# Designing a minibinder for a Paenibacillus S1 motif domain-containing protein

Target sequence, possibly one domain of the full protein: MEYYRLRFEESDENYYFEIDDDRNVLRQVIEDEEHWVVSSRPDEELHFCLYEQDFDQSMDGADGEDISREQFEQVWAQAMQPYRKGWERVKSHYKPGDKVTGVVEVSYPQGIILSLPNDAFGIVADDECAQFVPVEHRYPGHMLKTVVTGFDEVNDWVKLSCRPG

Starting binder, 68 residues: MKLRELRLMFQIAIRAEKFAKKYGKKVLSKEEAEKLMKKFIEEAEKEGKSFKELFKDFELSLYEAIFK

Here is the predicted structure of the unmutated complex.
């Protein structure tokens, strides 16, 4: 796992990335003065925003540097802070075995992101869901019937399965 | 339109392309995707659409083209 910061001096933006061994971006924060966009949540302007290209491609007009995991985690925690109380409420509302219908929002390397009732977001592994739901019914805008299997405390996502219950 | 919004439009197209390839579906050419992106940007400007609406409308159109 590698961690990078890209700074855009002209716009005073900082981009922070968590990158896996296959060069996929797993987590991202955009810091624009007091406006923070975190990849685990939808933004009012950018929606779900995560870099989709191989990271070896440079971004124009940016100065890049390696950062530590600890530096990334501090930025991540700050970007996620506004959602912390909502996350505790979401964890109190859902439990493993609950049936929930969500709407497909975006496909990330981690899997399919769903919007759920009560301002929650869920994640289902694409390869797991493919065993039960044809791909024609799993792209953005589709509703998926799912079962809660747990919680992702890193991204504050409800873990889900497409297995019929 | 700022450079970061334009980057997101391209990332949406790349995401849809990766999805299409994974499931053996038709992949839009770079030219087709750019033409569609330009169309949606122009319509959003004329109609005063938010960036959120633009991105959602564009993404849906890409998937409909893949699966039609």
């Amino acid at each position: 796992m590698e961690y990078y910061r890209l700074r855009f001096e002209e716009s005073d933006e900082n981009y922070y990335f968590e990158i896996d061994d296959d060069r996929n971006v797993l987590r991202q924060v955009i810091e624009d003065e007091e406006h923070w966009v975190v990849s685990s949540r939808p933004d009012e302007e950018l929606h779900f925003c995560l870099y989709e290209q191989d990271f070896d491609q440079s971004m124009d007009g940016a100065d890049g540097e390696d950062i530590s995991r600890e530096q990334f985690e501090q930025v991540w925690a700050q970007a996620m802070q506004p959602y912390r109380k909502g996350w505790e409420r979401v964890k109190s509302h859902y439990k493993p075995g609950d049936k929930v219908t969500g709407v497909v929002e975006v496909s990330y390397p981690q899997g399919i992101i769903l919007s759920l009732p009560n301002d929650a977001f869920g994640i289902v592994a694409d390869d797991e869901c493919a065993q039960f739901v044809p791909v024609e019914h799993r792209y953005p805008g589709h509703m998926l019937k799912t079962v809660v299997t747990g919680f992702d405390e890193v991204n504050d996502w409800v873990k889900l399965s497409c297995r019929p219950g | 339109m700022k450079l970061r919004e334009l980057r997101l439009m391209f990332q949406i197209a790349i995401r849809a392309e990766k999805f299409a390839k994974k499931y053996g579906k038709k992949v839009l050419s770079k030219e087709e995707a750019e033409k569609l992106m330009k169309k949606f940007i122009e319509e959003a400007e004329k109609e005063g659409k938010s960036f959120k609406e633009l991105f959602k409308d564009f993404e849906l159109s890409l998937y409909e083209a893949i699966f039609k």

## The site

Much of the site consists of loops. The target stretch from P42 to D54 mixes acidic residues, such as E45 and E52, with the less polar L46, C49 and Y51. Target V135, Y139 and P140 offer another largely nonpolar surface.

Helix 1 of the binder lies along the acidic stretch, with binder R4 and R15 forming salt bridges. From helix 3, binder F55 rests against target E45 and L46, while binder Y63 and F67 meet the surface around target Y139.

All structures here are computed, and every statement about binding rests on a prediction rather than a measurement.

## L to Q at position 8

The first variant changes L to Q at position 8 in helix 1, where the leucine lies against target L46 and C49. Predicted affinity rises sharply, and this becomes the best design so far. Glutamine keeps those contacts and adds hydrogen bonds to the backbone of target L46 and F48. Its amide probably satisfies polar loop atoms that leucine can only cover.

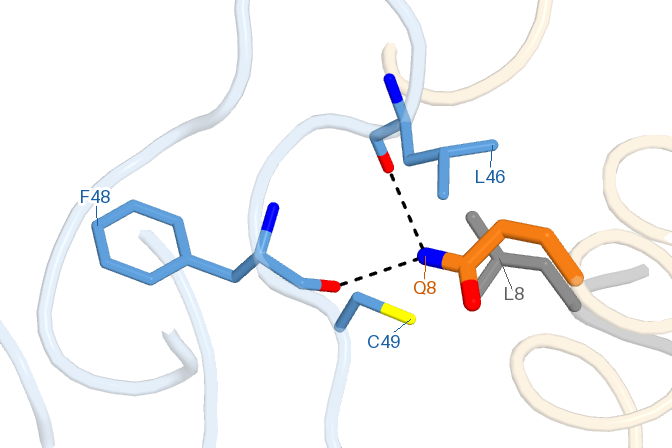
L to Q at position 8, with the old side chain in gray, the new one in orange, and target L46, F48 and C49 in blue. Only one of the repeated predictions is pictured each time, with dashes for its possible hydrogen bonds; the description keeps to bonds found in a majority of the models.

## F to W at position 19

Binder F19 touches target V135 and Y139. Changing F to W at position 19 has a neutral predicted effect, so phenylalanine stays. Tryptophan also reaches target I112 and R138 and forms a hydrogen bond with S107, while binder F67 loses touch with target E136. Extra contacts need not improve a design.

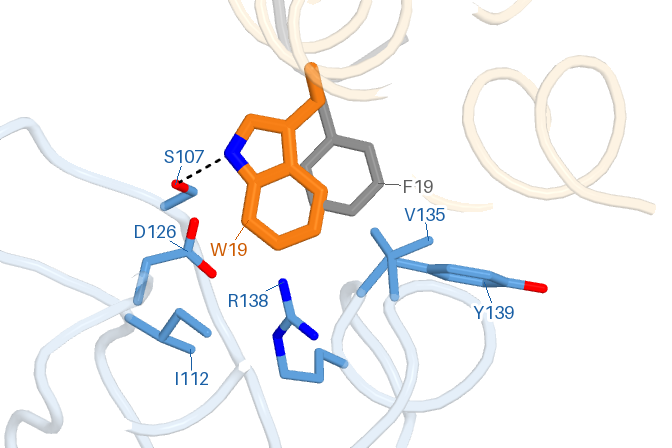
F to W at position 19, among target S107, I112, V135, R138 and Y139.

## Y to W at position 63

In helix 3, Y to W at position 63 enlarges a ring that rests on target Y139 and P140. The variant is a poorer predicted binder and is dropped. Tryptophan keeps the same partners, but binder F19 parts from target Y139, and binder K52 loses contacts with target E44 and E45. The bulkier ring may shift how the binder sits.

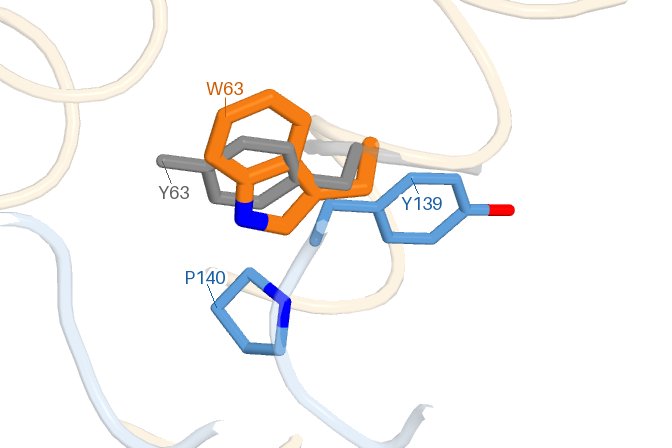
Y to W at position 63, beside target Y139 and P140.

## Q to K at position 8

Q to K at position 8 replaces the glutamine that bonds to the target backbone and touches L46 and C49. The modelled interaction gets much weaker, so glutamine is retained. Lysine still bonds to the backbone of target L46 and F48, but the close fit against L46 and C49 is gone. Partly burying a charge here is probably costly too.

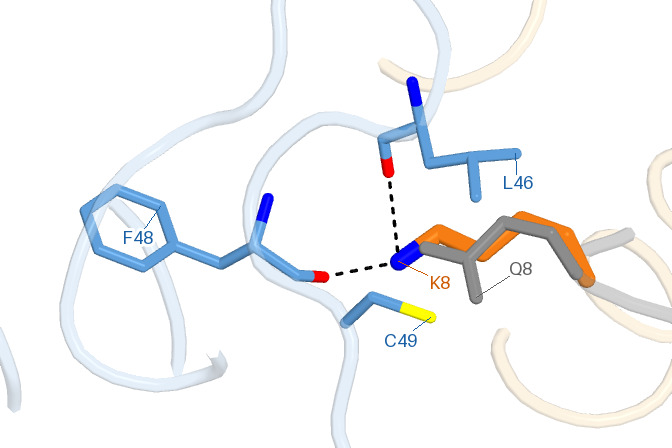
Q to K at position 8, with target L46, F48 and C49.

## Q to N at position 11

Binder Q11 touches target Y51 and forms hydrogen bonds with target Q53 and the E52 backbone. Shortening it, Q to N at position 11, is predicted to be helpful, and the change is carried forward. Asparagine bonds to the backbone of target L50 and E52 and lies against Y51 and E52. In this setting, the shorter amide seems better placed to meet the loop's main chain.

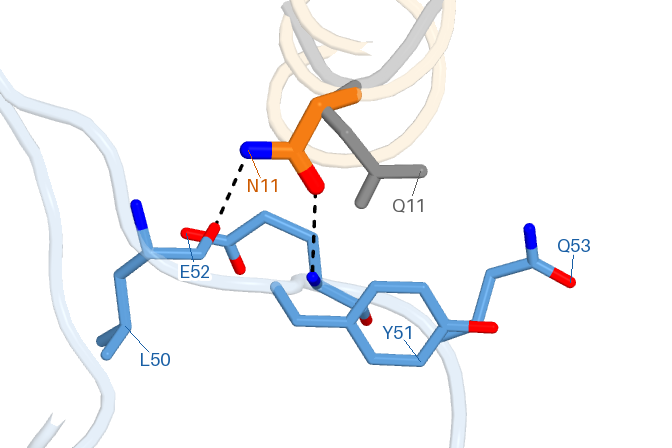
Q to N at position 11, along target L50, Y51, E52 and Q53.

## N to R at position 11

N to R at position 11 puts a long, charged side chain where the amide meets the backbone of target L50 and E52. Predicted affinity falls steeply, and asparagine stays. Arginine touches only target E52, without the backbone bonds, and binder R7 loses its hydrogen bond to target Y15. It is probably too large for this spot, despite the acidic surroundings.

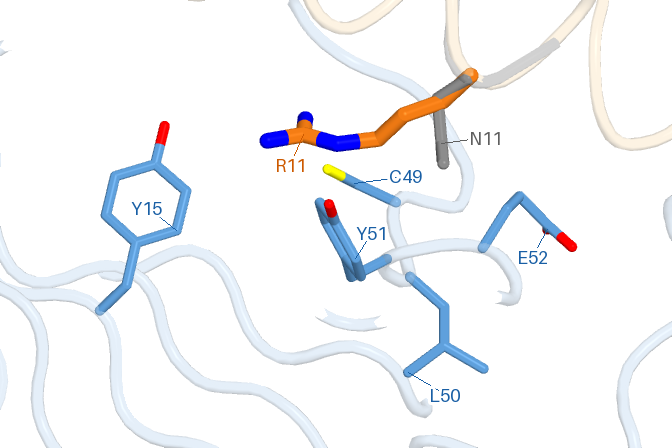
N to R at position 11, near target Y15, L50, Y51 and E52.

## K to A at position 52

Binder K52 touches target E44 and H47, and its backbone bonds to that of target E45. K to A at position 52 is predicted to be harmless, though it is not adopted. Alanine contacts target E44 and E45 and preserves the backbone bond, which may explain why the long side chain is dispensable.

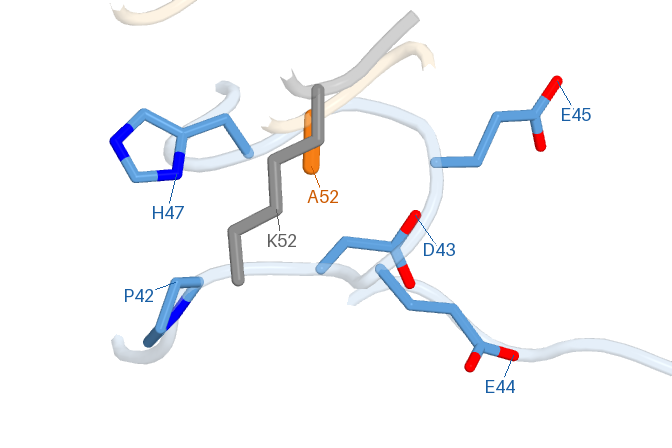
K to A at position 52, beside target E44, E45 and H47.

## L to K at position 3

L to K at position 3 alters a residue with no lasting contact with the target. Predicted affinity hardly moves, and leucine remains. Lysine forms a salt bridge with target E10, and binder K18 gains one with target D54, but binder R15 loses its bridge to target E52. The gains and losses may cancel.

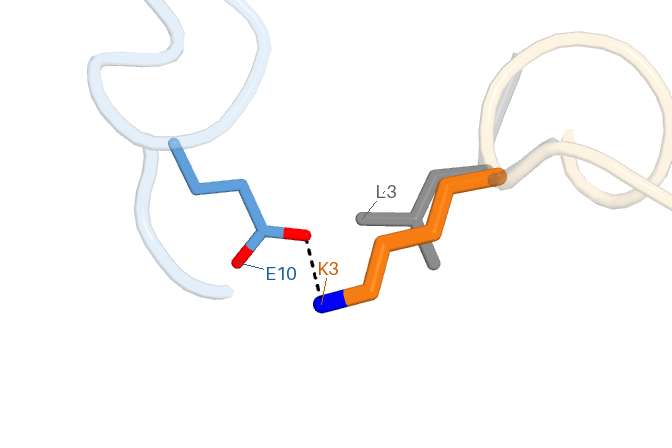
L to K at position 3, with target E10.

## E to Y at position 5 and Q to H at position 8

This variant combines E to Y at position 5 with Q to H at position 8. Binder E5 sits against the similarly charged target E45, while binder Q8 bonds to the backbone of target L46 and F48. The predicted effect is negative, and neither change is kept.

Tyrosine forms a hydrogen bond with target E45 and touches L46, and histidine preserves the backbone bonds. These contacts do not explain the decline, and neither change can be singled out.

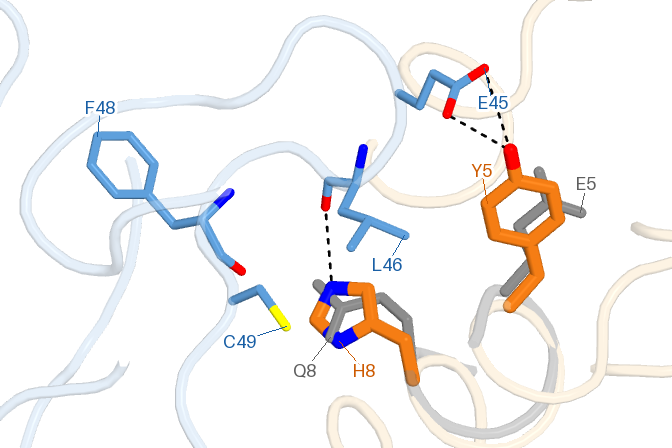
E to Y at position 5 and Q to H at position 8, with target E45, L46, F48 and C49.

## E to D at position 5

E to D at position 5 shortens the acidic side chain next to target E45. The modelled interaction is about as strong as before, so glutamate stays. Aspartate still touches that residue and carries the same charge, so any repulsion presumably persists.

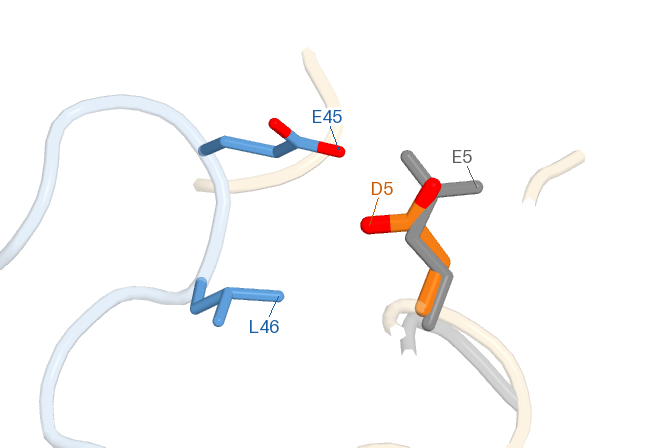
E to D at position 5, near target E45 and L46.

## R to E at position 7 and E to W at position 59

R to E at position 7 comes with E to W at position 59. Binder R7 lies on target F8, pairs with E13 and bonds to Y15, while binder E59 touches target P140. The result is a far poorer predicted binder and is discarded.

The new glutamate only grazes target Y15, and the tryptophan settles against target H47 and V106. Placing an acid near target E13 and losing the arginine's contacts is a plausible cause, but the tryptophan may contribute as well.

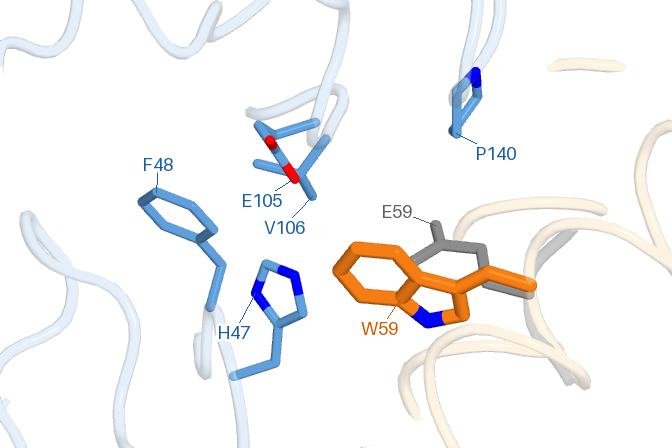
E to W at position 59, among target H47, V106 and P140.

## R to K at position 15 and F to M at position 51

Binder R15 forms a salt bridge with target E52 and touches V106, and binder F51 touches target E45. With R to K at position 15 and F to M at position 51, the modelled interaction gets stronger, and this becomes the best design so far.

Lysine keeps the bridge, leaves target V106 and bonds to the backbone of target L50. Methionine still touches target E45, which gains a salt bridge from binder K2. The added polar contacts may help, though the credit cannot be divided between the changes.

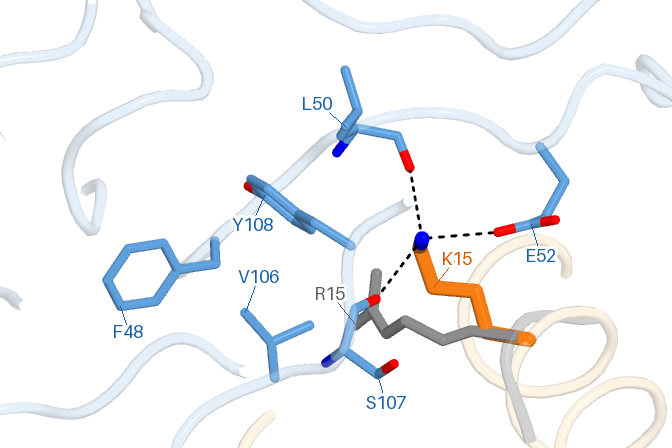
R to K at position 15, with target L50, E52 and V106.

## E to D at position 5 and N to D at position 11

Here E to D at position 5, beside target E45, joins N to D at position 11, where the amide bonds to the backbone of target L50 and E52. The pair is predicted to be very harmful and is rejected.

Binder D5 stays near target E45. Binder D11 bonds to the backbone of target E52 and Q53 but loses L50. Since the change at position 5 is neutral alone in an earlier design, suspicion falls on the new negative charge at position 11, against an acidic loop.

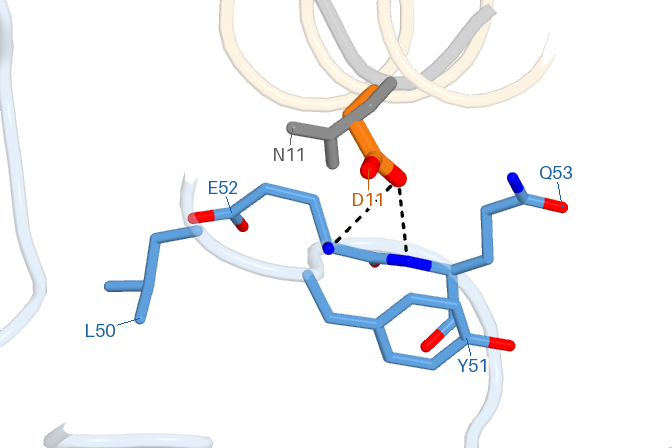
N to D at position 11, along target L50, Y51, E52 and Q53.

## N to Q at position 11 and K to A at position 52

N to Q at position 11 lengthens the amide at target L50 and E52, and K to A at position 52 removes a lysine that now pairs with target E44. Predicted affinity holds level, and neither change is adopted.

Glutamine keeps the bond to the target E52 backbone but loses L50, and alanine gives up the salt bridge. Asparagine's advantage may depend on context, perhaps because binder K15 now also bonds to target L50.

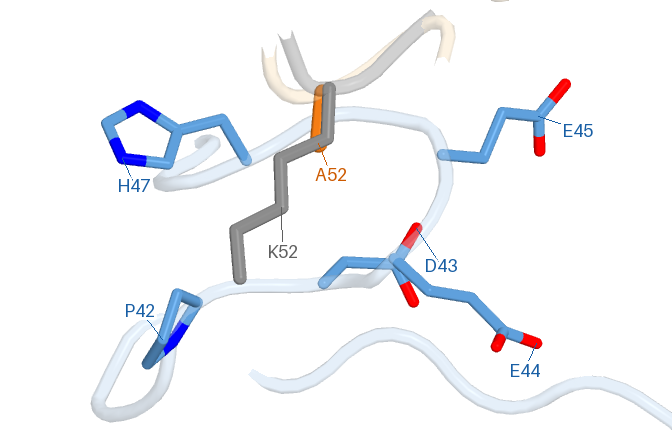
K to A at position 52, near target E44, E45 and H47.

## K to I at position 2 and E to K at position 59

Binder K2 pairs with target E45, and binder E59 rests on target P140. Changing K to I at position 2 and E to K at position 59 has a negative predicted effect, so both are set aside.

Isoleucine finds no stable partner. The new lysine still touches target P140 and bonds to target H47 and the E105 backbone, while binder R7 loses its bridge to target E13. The lost salt bridges may outweigh the new bonds, but neither change is tested alone.

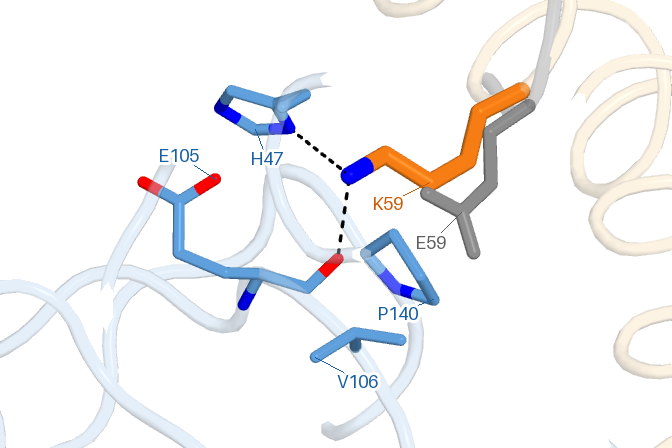
E to K at position 59, with target H47, E105 and P140.

## K to A at position 52, alongside K15 and M51

K to A at position 52 is now made alone on the best design so far, where the lysine pairs with target E44 and touches H47. The predicted effect is neutral, and lysine stays. Alanine loses the salt bridge but still touches those residues and bonds through its backbone to target E45. A new bridge from binder K56 to target E105 may offset the loss.

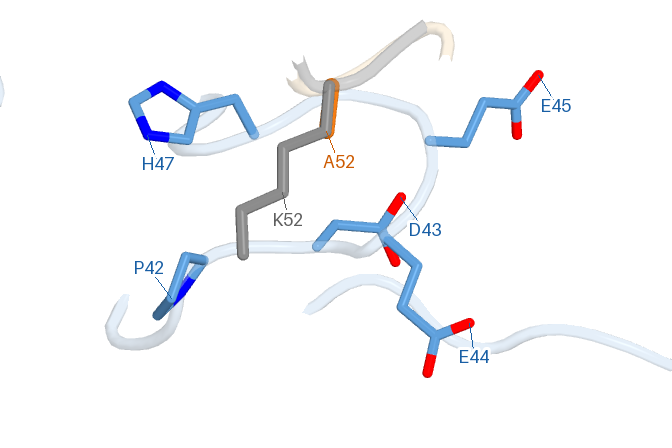
K to A at position 52, with target P42, D43, E44, E45 and H47.

## The resulting design

The best design overall carries L to Q at position 8, Q to N at position 11, R to K at position 15 and F to M at position 51. It is a far better predicted binder than the start, and its interface is modelled with confidence.

Final sequence: MKLRELRQMFNIAIKAEKFAKKYGKKVLSKEEAEKLMKKFIEEAEKEGKSMKELFKDFELSLYEAIFK

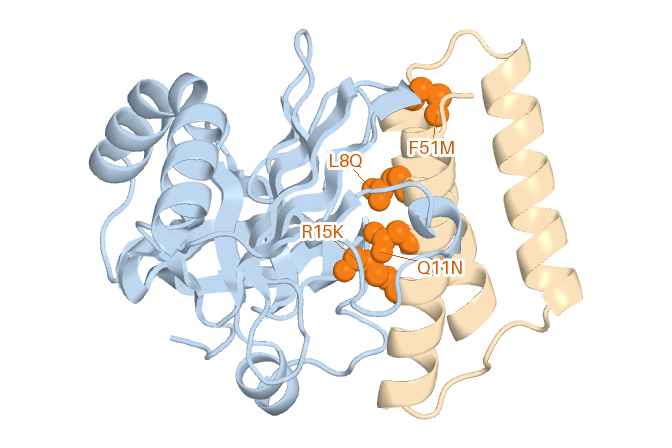
The whole final complex, with the target in pale blue, the binder in pale orange and the side chains that differ from the start as orange spheres.

## What this target wants from a binder

The predictions favor neutral amides on helix 1 that bond to the target backbone between L46 and E52. Glutamine at binder position 8 gives the clearest gain. Position 11 suits asparagine, with glutamine apparently tolerated in the later design.

Around these, the favored design sets basic residues against target acids: binder R4 and R7 at target E13, binder K15 and K18 at target E52, and binder K2 at target E45. Binder K15 and M51 are supported only as a pair. The aromatic binder residues F19, Y63 and F67 cover the surface around target Y139, while binder position 52 seems to need little beyond its backbone.

The predictions argue against lysine at position 8, arginine and probably aspartate at position 11, and tryptophan at position 63. Removing the positive charge at position 2 or 7 also looks risky, although that evidence comes only from combined changes.